# Mutations in a nanobody modelled against a PRD domain-containing protein

The target was a PRD domain-containing protein from Pediococcus parvulus, possibly a single domain of it. Its site was mostly helical, mixing aromatic, aliphatic and charged side chains, with an adjoining loop.

Target sequence: MHFINAKGVDAESDPTDTLSMKVNRIVNAVFKEYGIKRNLNNQNYFDRLMIHLQYLVERVQNKTLDDHVLNNNIEQDFHRLYPKSYEISGKICGQLESNLKITLNENERVYFIIHIQRLIQESENVLP

Starting nanobody (VHH): EVQLVESGGGLVQAGGSLRLSCVASGIDLENNWLAWYRQPPGNERDWVATIGKKDSFHADSVKGRFTVSRDNAKNTLYLQMNSLEPEDTATYYCWDLDVGIWGQGTLVTVSS

Predicted structure:
Amino acid sequence: MHFINAKGVDAESDPTDTLSMKVNRIVNAVFKEYGIKRNLNNQNYFDRLMIHLQYLVERVQNKTLDDHVLNNNIEQDFHRLYPKSYEISGKICGQLESNLKITLNENERVYFIIHIQRLIQESENVLP
Amino acid sequence: EVQLVESGGGLVQAGGSLRLSCVASGIDLENNWLAWYRQPPGNERDWVATIGKKDSFHADSVKGRFTVSRDNAKNTLYLQMNSLEPEDTATYYCWDLDVGIWGQGTLVTVSS
């Protein structure tokens, strides 16, 4: 929750805003939009995603993003299998790419699809 | 130190079989999504197969011939390759999707 004090300082331009804080803000905003929260069913996957975001920030900062050209159909398979996760992940990845001025390769995008699916599944005990 | 090490590659005649292994150290593969990719000489890396906790997927070009599997007790990912063709010649890499790391690769050469 943001607020403006008597100095008129805009919280959106906070000079202490680190890359890690920007990434977390982007992801948390999308999570809030889709009602994704840490809970007992998803806590291990949620924590793994947060750790992955730390490593992504490090790779962006160090300019060591994976730039292998990948020739694959796997993203299309995950789109058919997990259409809601694909939508949510696409929004996250699009905002990360736009705000950080980076390009995420197909494996990074599939990573988000997989982990978002784990977060939004009600449980791994779906059927007997 | 976290690493993935592939093995089991080699020279094999068309129609033959090989089983590739990818052993992890420094991380636990259980519950992770894992994949095999291959890079034919002079080409980009092509996806081969992916395995999660309950699901697996195979590229159309290898369906029915290749099977991805895992042994969590051995912390190892496998690729069983049957009915090998010269077009399967490539360096095969394992990839842990949860951690974002590649192995060093193992060369498979299929001769006619």

Residues are numbered sequentially along each chain, without an antibody numbering scheme. All structures and binding effects were computed, so experiments might show otherwise. Each variant was made from and compared with the reference, the best design up to that point.

## Trp33Glu/Asp98Val

With Trp33Glu/Asp98Val engineered in, the binder was predicted to be a looser partner. In the reference, Trp33 of CDR1 lay against target Phe78, Ile114 and Arg118, while Asp98 of CDR3 formed salt bridges with target Arg48 and Arg118. The variant could not be placed reliably, so the cost of removing the ring and the salt bridges could only be inferred.

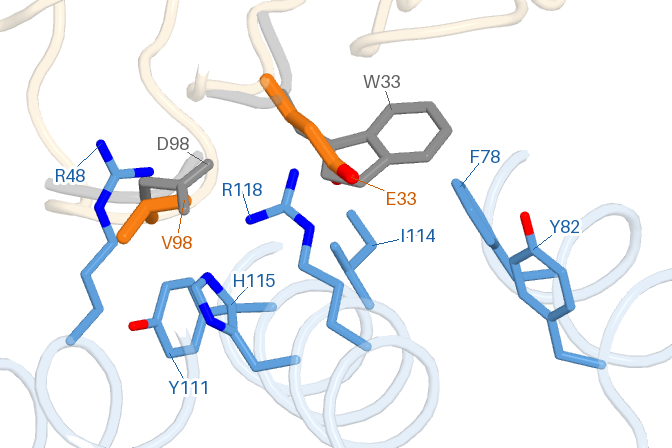
Trp33Glu/Asp98Val laid onto the reference pose, with old side chains gray, new ones orange and target residues, including Arg48, Phe78 and Arg118, blue. Each close-up shows one of several predicted models, with close polar atoms joined by dashes; the text follows the consensus of the predictions, so the two can differ.

## Gly52Asp/Lys53Asp

The Gly52Asp/Lys53Asp substitutions enhanced predicted affinity and were carried forward. Neither CDR2 position had engaged the target steadily. Asp52 now met target Ile114 and formed a salt bridge with Arg118, while Asp53 hydrogen-bonded to target Tyr45. Binder Trp33 also gained contacts with target Tyr45, Arg48 and His115. Acidic side chains probably suited this arginine-bearing surface, although their individual contributions were not separated.

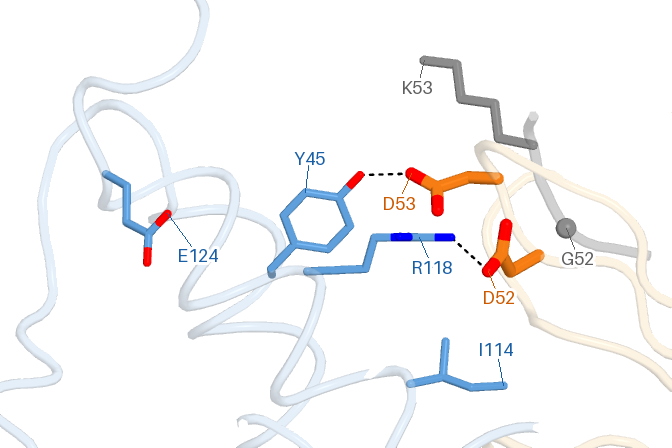
Gly52Asp/Lys53Asp with target Tyr45, Ile114 and Arg118.

## Ile27Val/Val99Thr

For Ile27Val/Val99Thr, modelled binding became much worse. Ile27 of CDR1 had only grazed target Tyr55, whereas Val99 of CDR3 had rested on that ring and made a backbone hydrogen bond to target Arg59. A polar threonine may have suited the ring poorly, but no dependable structure emerged to show this.

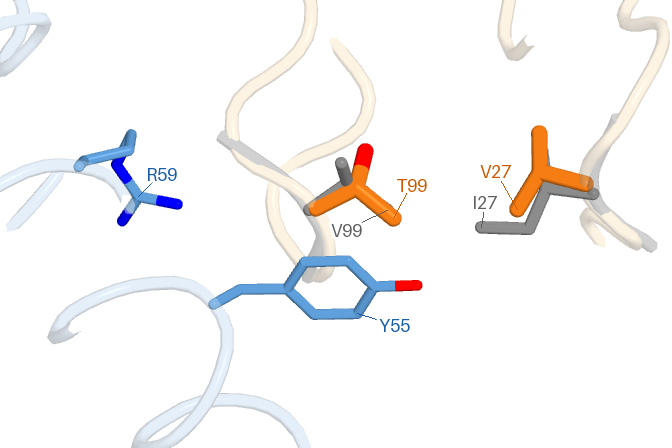
Ile27Val/Val99Thr laid onto the reference pose, with target Tyr55 and Arg59.

## Asn31Phe/Phe57Leu

With Asn31Phe/Phe57Leu, predicted binding went down. Phe31 in CDR1 kept the backbone hydrogen bond to target Arg48 and added packing there. In CDR2, however, Phe57 had spanned target Phe78, Leu81 and Tyr82, and leucine scarcely reached Phe78. Poorer coverage of this hydrophobic patch plausibly outweighed the gain.

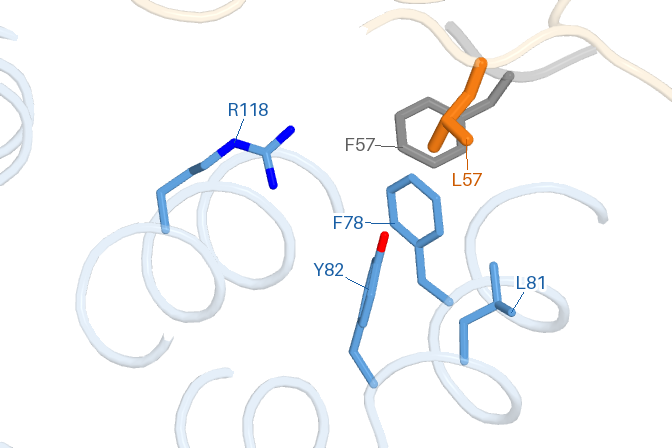
Phe57Leu with target Phe78, Leu81 and Tyr82.

## Phe57Leu/Gly100Asn

The computed outcome of Phe57Leu/Gly100Asn was a large loss of engagement. Leu57 retained target Phe78 but gave up Leu81 and Tyr82, while Asn100 in CDR3, like the glycine, only skimmed the target. As in the previous variant, binder Trp33 and Asp52 also lost packing. The contacts did not explain why this loss was larger.

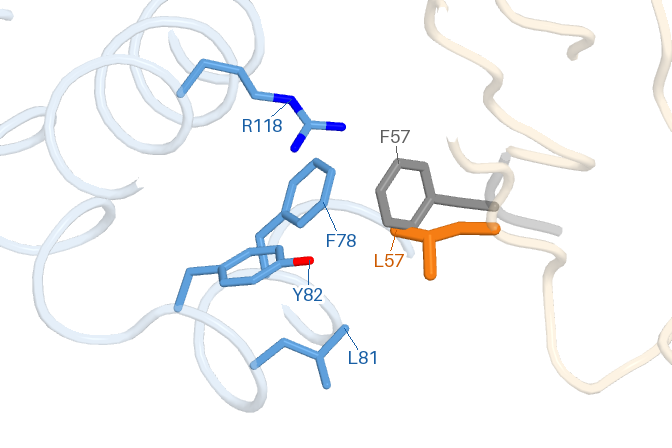
Phe57Leu beside target Phe78, Leu81, Tyr82 and Arg118.

## Trp33Tyr/Asp55Leu

When the binder carried Trp33Tyr/Asp55Leu, its predicted affinity rose sharply, and this variant became the reference. Tyr33 gave up tryptophan's contacts with target Tyr45 and Arg118 but stayed against Arg48, Tyr111, Ile114 and His115, adding a hydrogen bond to His115. In CDR2, Asp55's salt bridge to target Arg118 gave way to glancing leucine contacts. Elsewhere, binder Asp53 gained a salt bridge to target Arg48, and binder Leu97 reached target Val110. A smaller, hydroxyl-bearing ring may have improved the fit, but neither mutation was tested alone.

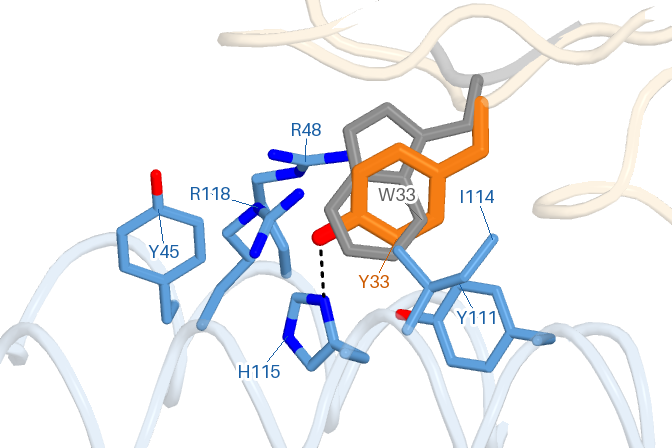
Trp33Tyr with target Arg48, Tyr111, Ile114 and His115.

## Leu97Phe/Asp98Asn

Engineering in Leu97Phe/Asp98Asn was predicted to leave the binder an essentially unchanged partner, and the reference was retained. In CDR3, Phe97 kept leucine's contacts with target Val110 and Tyr111 and added Asn107. Asn98 lost the salt bridge to target Arg48 but preserved the backbone hydrogen bond to His52 and packing against Tyr111. Either the charge was dispensable or other gains offset its loss.

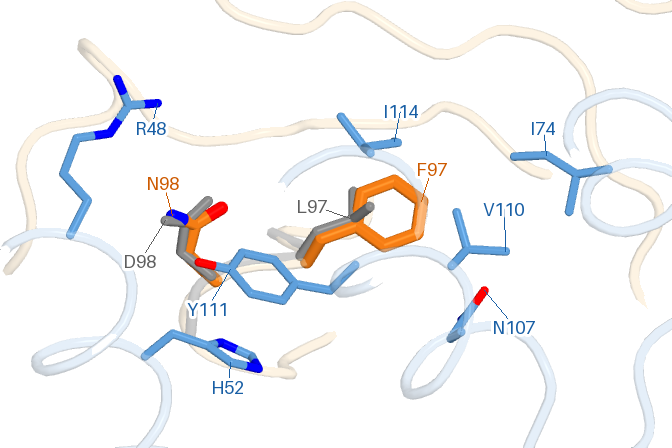
Leu97Phe/Asp98Asn with target Arg48, His52, Asn107, Val110 and Tyr111.

## Asn31Arg/Tyr33Phe

The Asn31Arg/Tyr33Phe substitutions greatly reduced predicted affinity. Phe33 lost the hydrogen bond to target His115 and contact with Arg48, which also lost its salt bridge to binder Asp53. Arg31 kept the backbone bond to target Arg48 but introduced a like charge nearby. Repulsion, the missing hydroxyl or both could have been responsible.

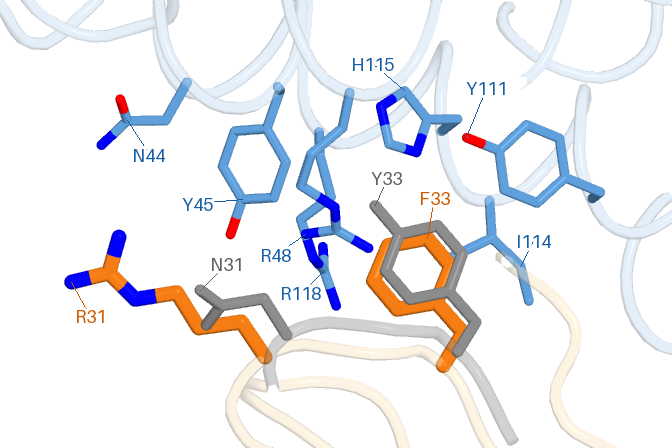
Asn31Arg/Tyr33Phe with target Arg48, Tyr111 and His115.

## Leu55Phe/Leu97Ile

For Leu55Phe/Leu97Ile, modelled binding became far worse. Position 55, previously marginal, now leaned on target Gln121, and position 97 exchanged target Val110 for Ile114. The binder shifted, and its framework Arg45 lost hydrogen bonds to target His68 and Val69. The added bulk or altered branching may have disturbed its seating on that loop.

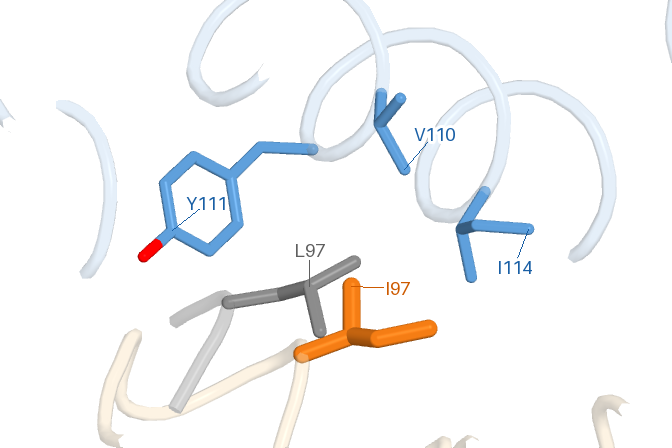
Leu97Ile with target Val110, Tyr111 and Ile114.

## Asp98Thr/Gly100Asn

The predicted outcome of Asp98Thr/Gly100Asn was a large loss of engagement. Thr98 lacked the salt bridge to target Arg48 and only brushed His52 and Tyr111, while Asn100 added little. Binder Arg45 again lost its bonds to target His68 and Val69. Branched threonine may have fitted poorly, although Gly100Asn had already appeared in another severe loss.

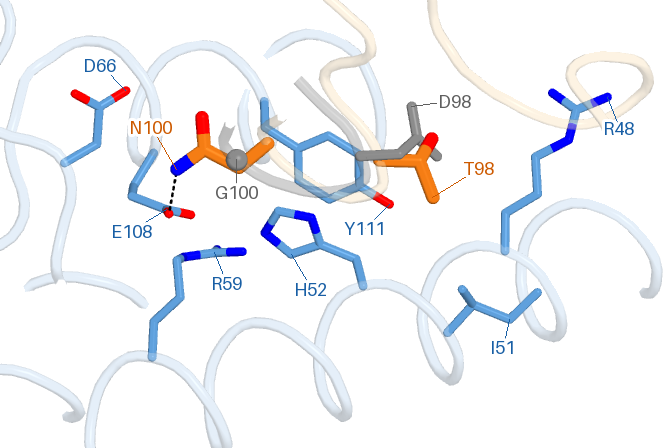
Asp98Thr/Gly100Asn with target Arg48, His52, Arg59 and Tyr111.

## Leu97Arg/Val99Ile

When the binder carried Leu97Arg/Val99Ile, its expected affinity fell steeply. Leu97 had sat against target Val110 and Tyr111, and Val99 against target Tyr55. A charge in the former hydrophobic spot or extra bulk in the latter could have been disruptive, but the variant's placement was too uncertain to tell.

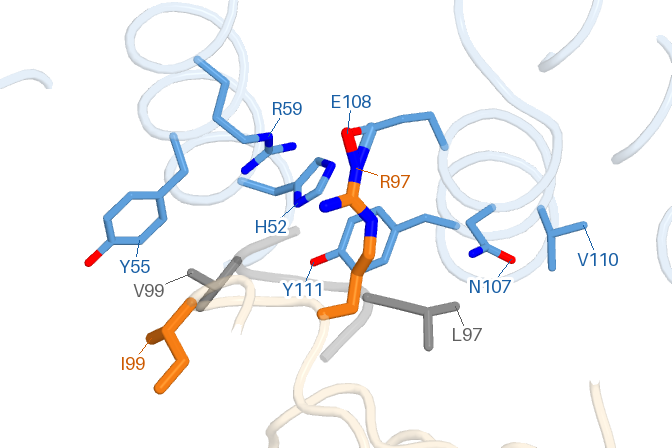
Leu97Arg/Val99Ile with target Tyr55, Arg59, Val110 and Tyr111.

## Tyr33Phe/Phe57Ile

With Tyr33Phe/Phe57Ile engineered in, the binder was predicted to be a much looser partner. Phe33 preserved tyrosine's packing but not its hydrogen bond to target His115. Ile57 held target Tyr82 while releasing Phe78 and Leu81. Both the lost hydroxyl and the reduced hydrophobic coverage plausibly contributed.

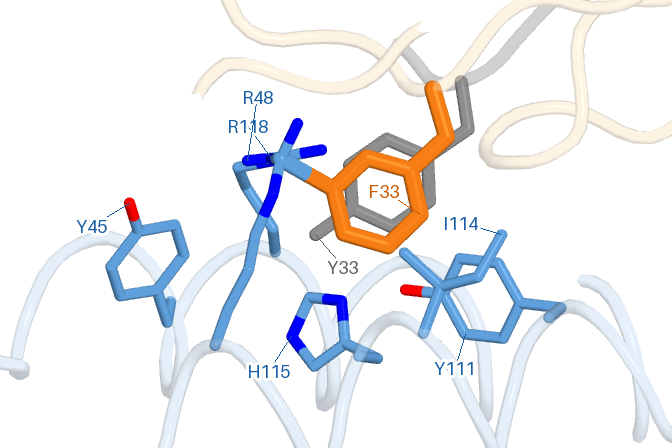
Tyr33Phe with target Arg48, Tyr111, Ile114 and His115.

## Asp52Gly/Leu97Val

The Asp52Gly/Leu97Val substitutions strongly reduced computed affinity. Restoring glycine removed the salt bridge to target Arg118 and contact with Ile114, and the shorter Val97 no longer reached target Val110. Binder Tyr33 also disengaged from target Arg48 and His115, suggesting that its fit depended on surrounding residues.

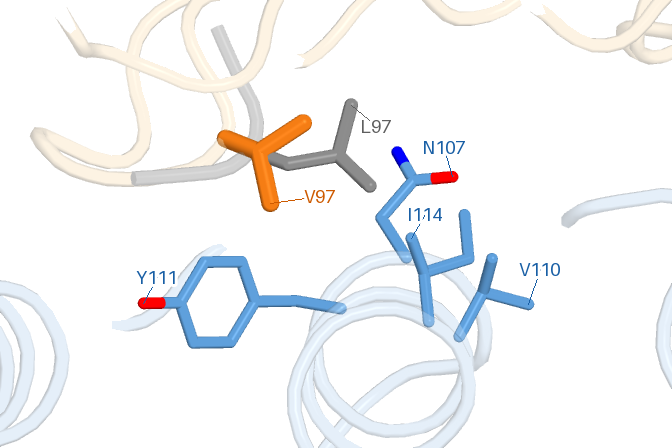
Leu97Val with target Asn107, Val110 and Tyr111.

## Asn31Asp/Tyr33Ser

In the case of Asn31Asp/Tyr33Ser, predicted binding worsened greatly. Asp31 kept the backbone bond to target Arg48. Ser33 also hydrogen-bonded to that arginine but supplied none of the ring's packing. New salt bridges from binder Asp52 and Asp53 apparently could not compensate.

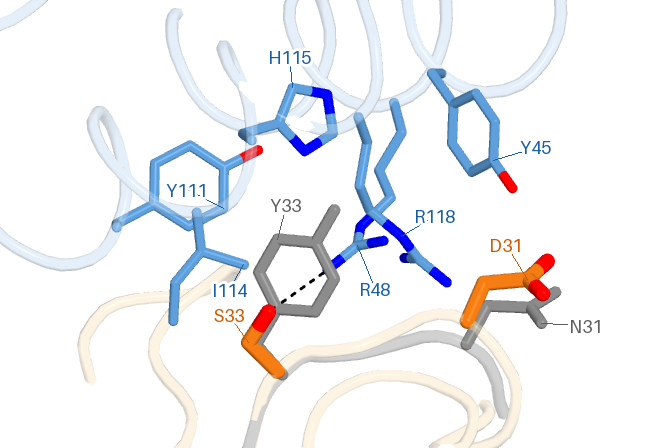
Asn31Asp/Tyr33Ser with target Arg48, His115 and Arg118.

## Tyr33Asn/Gly100Asp

With Tyr33Asn/Gly100Asp, modelled binding went far down. The mutations removed the ring lying against target Tyr111, Ile114 and His115, and put a charge where glycine had grazed target Arg59. Either could have been harmful; no trustworthy arrangement of the complex was obtained.

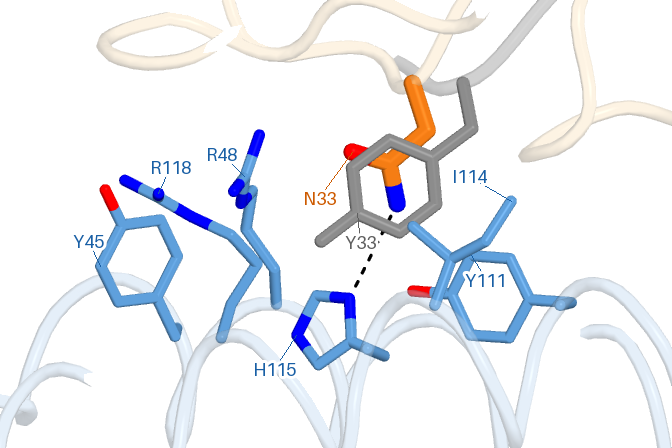
Tyr33Asn with target Tyr111, Ile114 and His115.

## Asp53Glu/Asp98Gln

The predicted outcome of Asp53Glu/Asp98Gln was no appreciable change, and the reference stood. Glu53 kept the salt bridge to target Arg48 but left Tyr45. Gln98 traded its salt bridge for hydrogen bonds to target Tyr111 and the Arg48 backbone, while still engaging His52. These gains may have balanced the losses, which included the salt bridge from binder Lys54 to target Glu122.

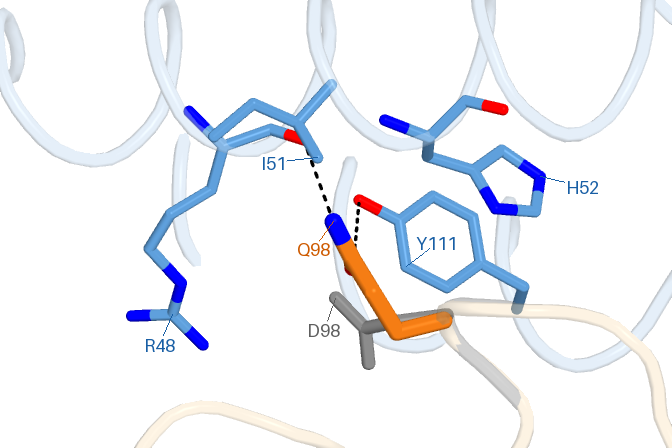
Asp98Gln with target Arg48, His52 and Tyr111.

## Trp33Tyr/Gly52Asp/Lys53Asp/Asp55Leu

The best design combined Gly52Asp/Lys53Asp with Trp33Tyr/Asp55Leu and was predicted to bind far better than the starting nanobody, through a confidently modelled interface.

Final sequence: EVQLVESGGGLVQAGGSLRLSCVASGIDLENNYLAWYRQPPGNERDWVATIDDKLSFHADSVKGRFTVSRDNAKNTLYLQMNSLEPEDTATYYCWDLDVGIWGQGTLVTVSS

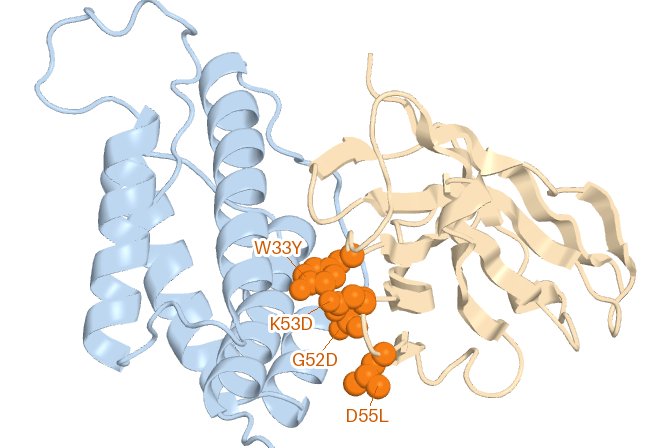
The whole final complex, with the target pale blue, the binder pale orange and side chains differing from the start as orange spheres.

Because mutations came in pairs, preferences at single positions remained inferences. The predictions favored tyrosine at binder position 33, offering both a ring to the target helices and a hydrogen bond to His115. They also favored acidic residues at 52 and 53, facing target Arg118 and Arg48, and phenylalanine at 57 across target Phe78, Leu81 and Tyr82.

In CDR3, the better variants had leucine or phenylalanine at 97, valine at 99 and glycine at 100. Position 98 accepted aspartate, asparagine or glutamine, all of which maintained contact with target His52 and Tyr111. The predictions argued against removing the hydroxyl or ring from Tyr33, placing aliphatic residues at 57, introducing beta-branching at 97 or 98, adding arginine at 31 or 97, and loosening the hold of binder Arg45 on the target loop.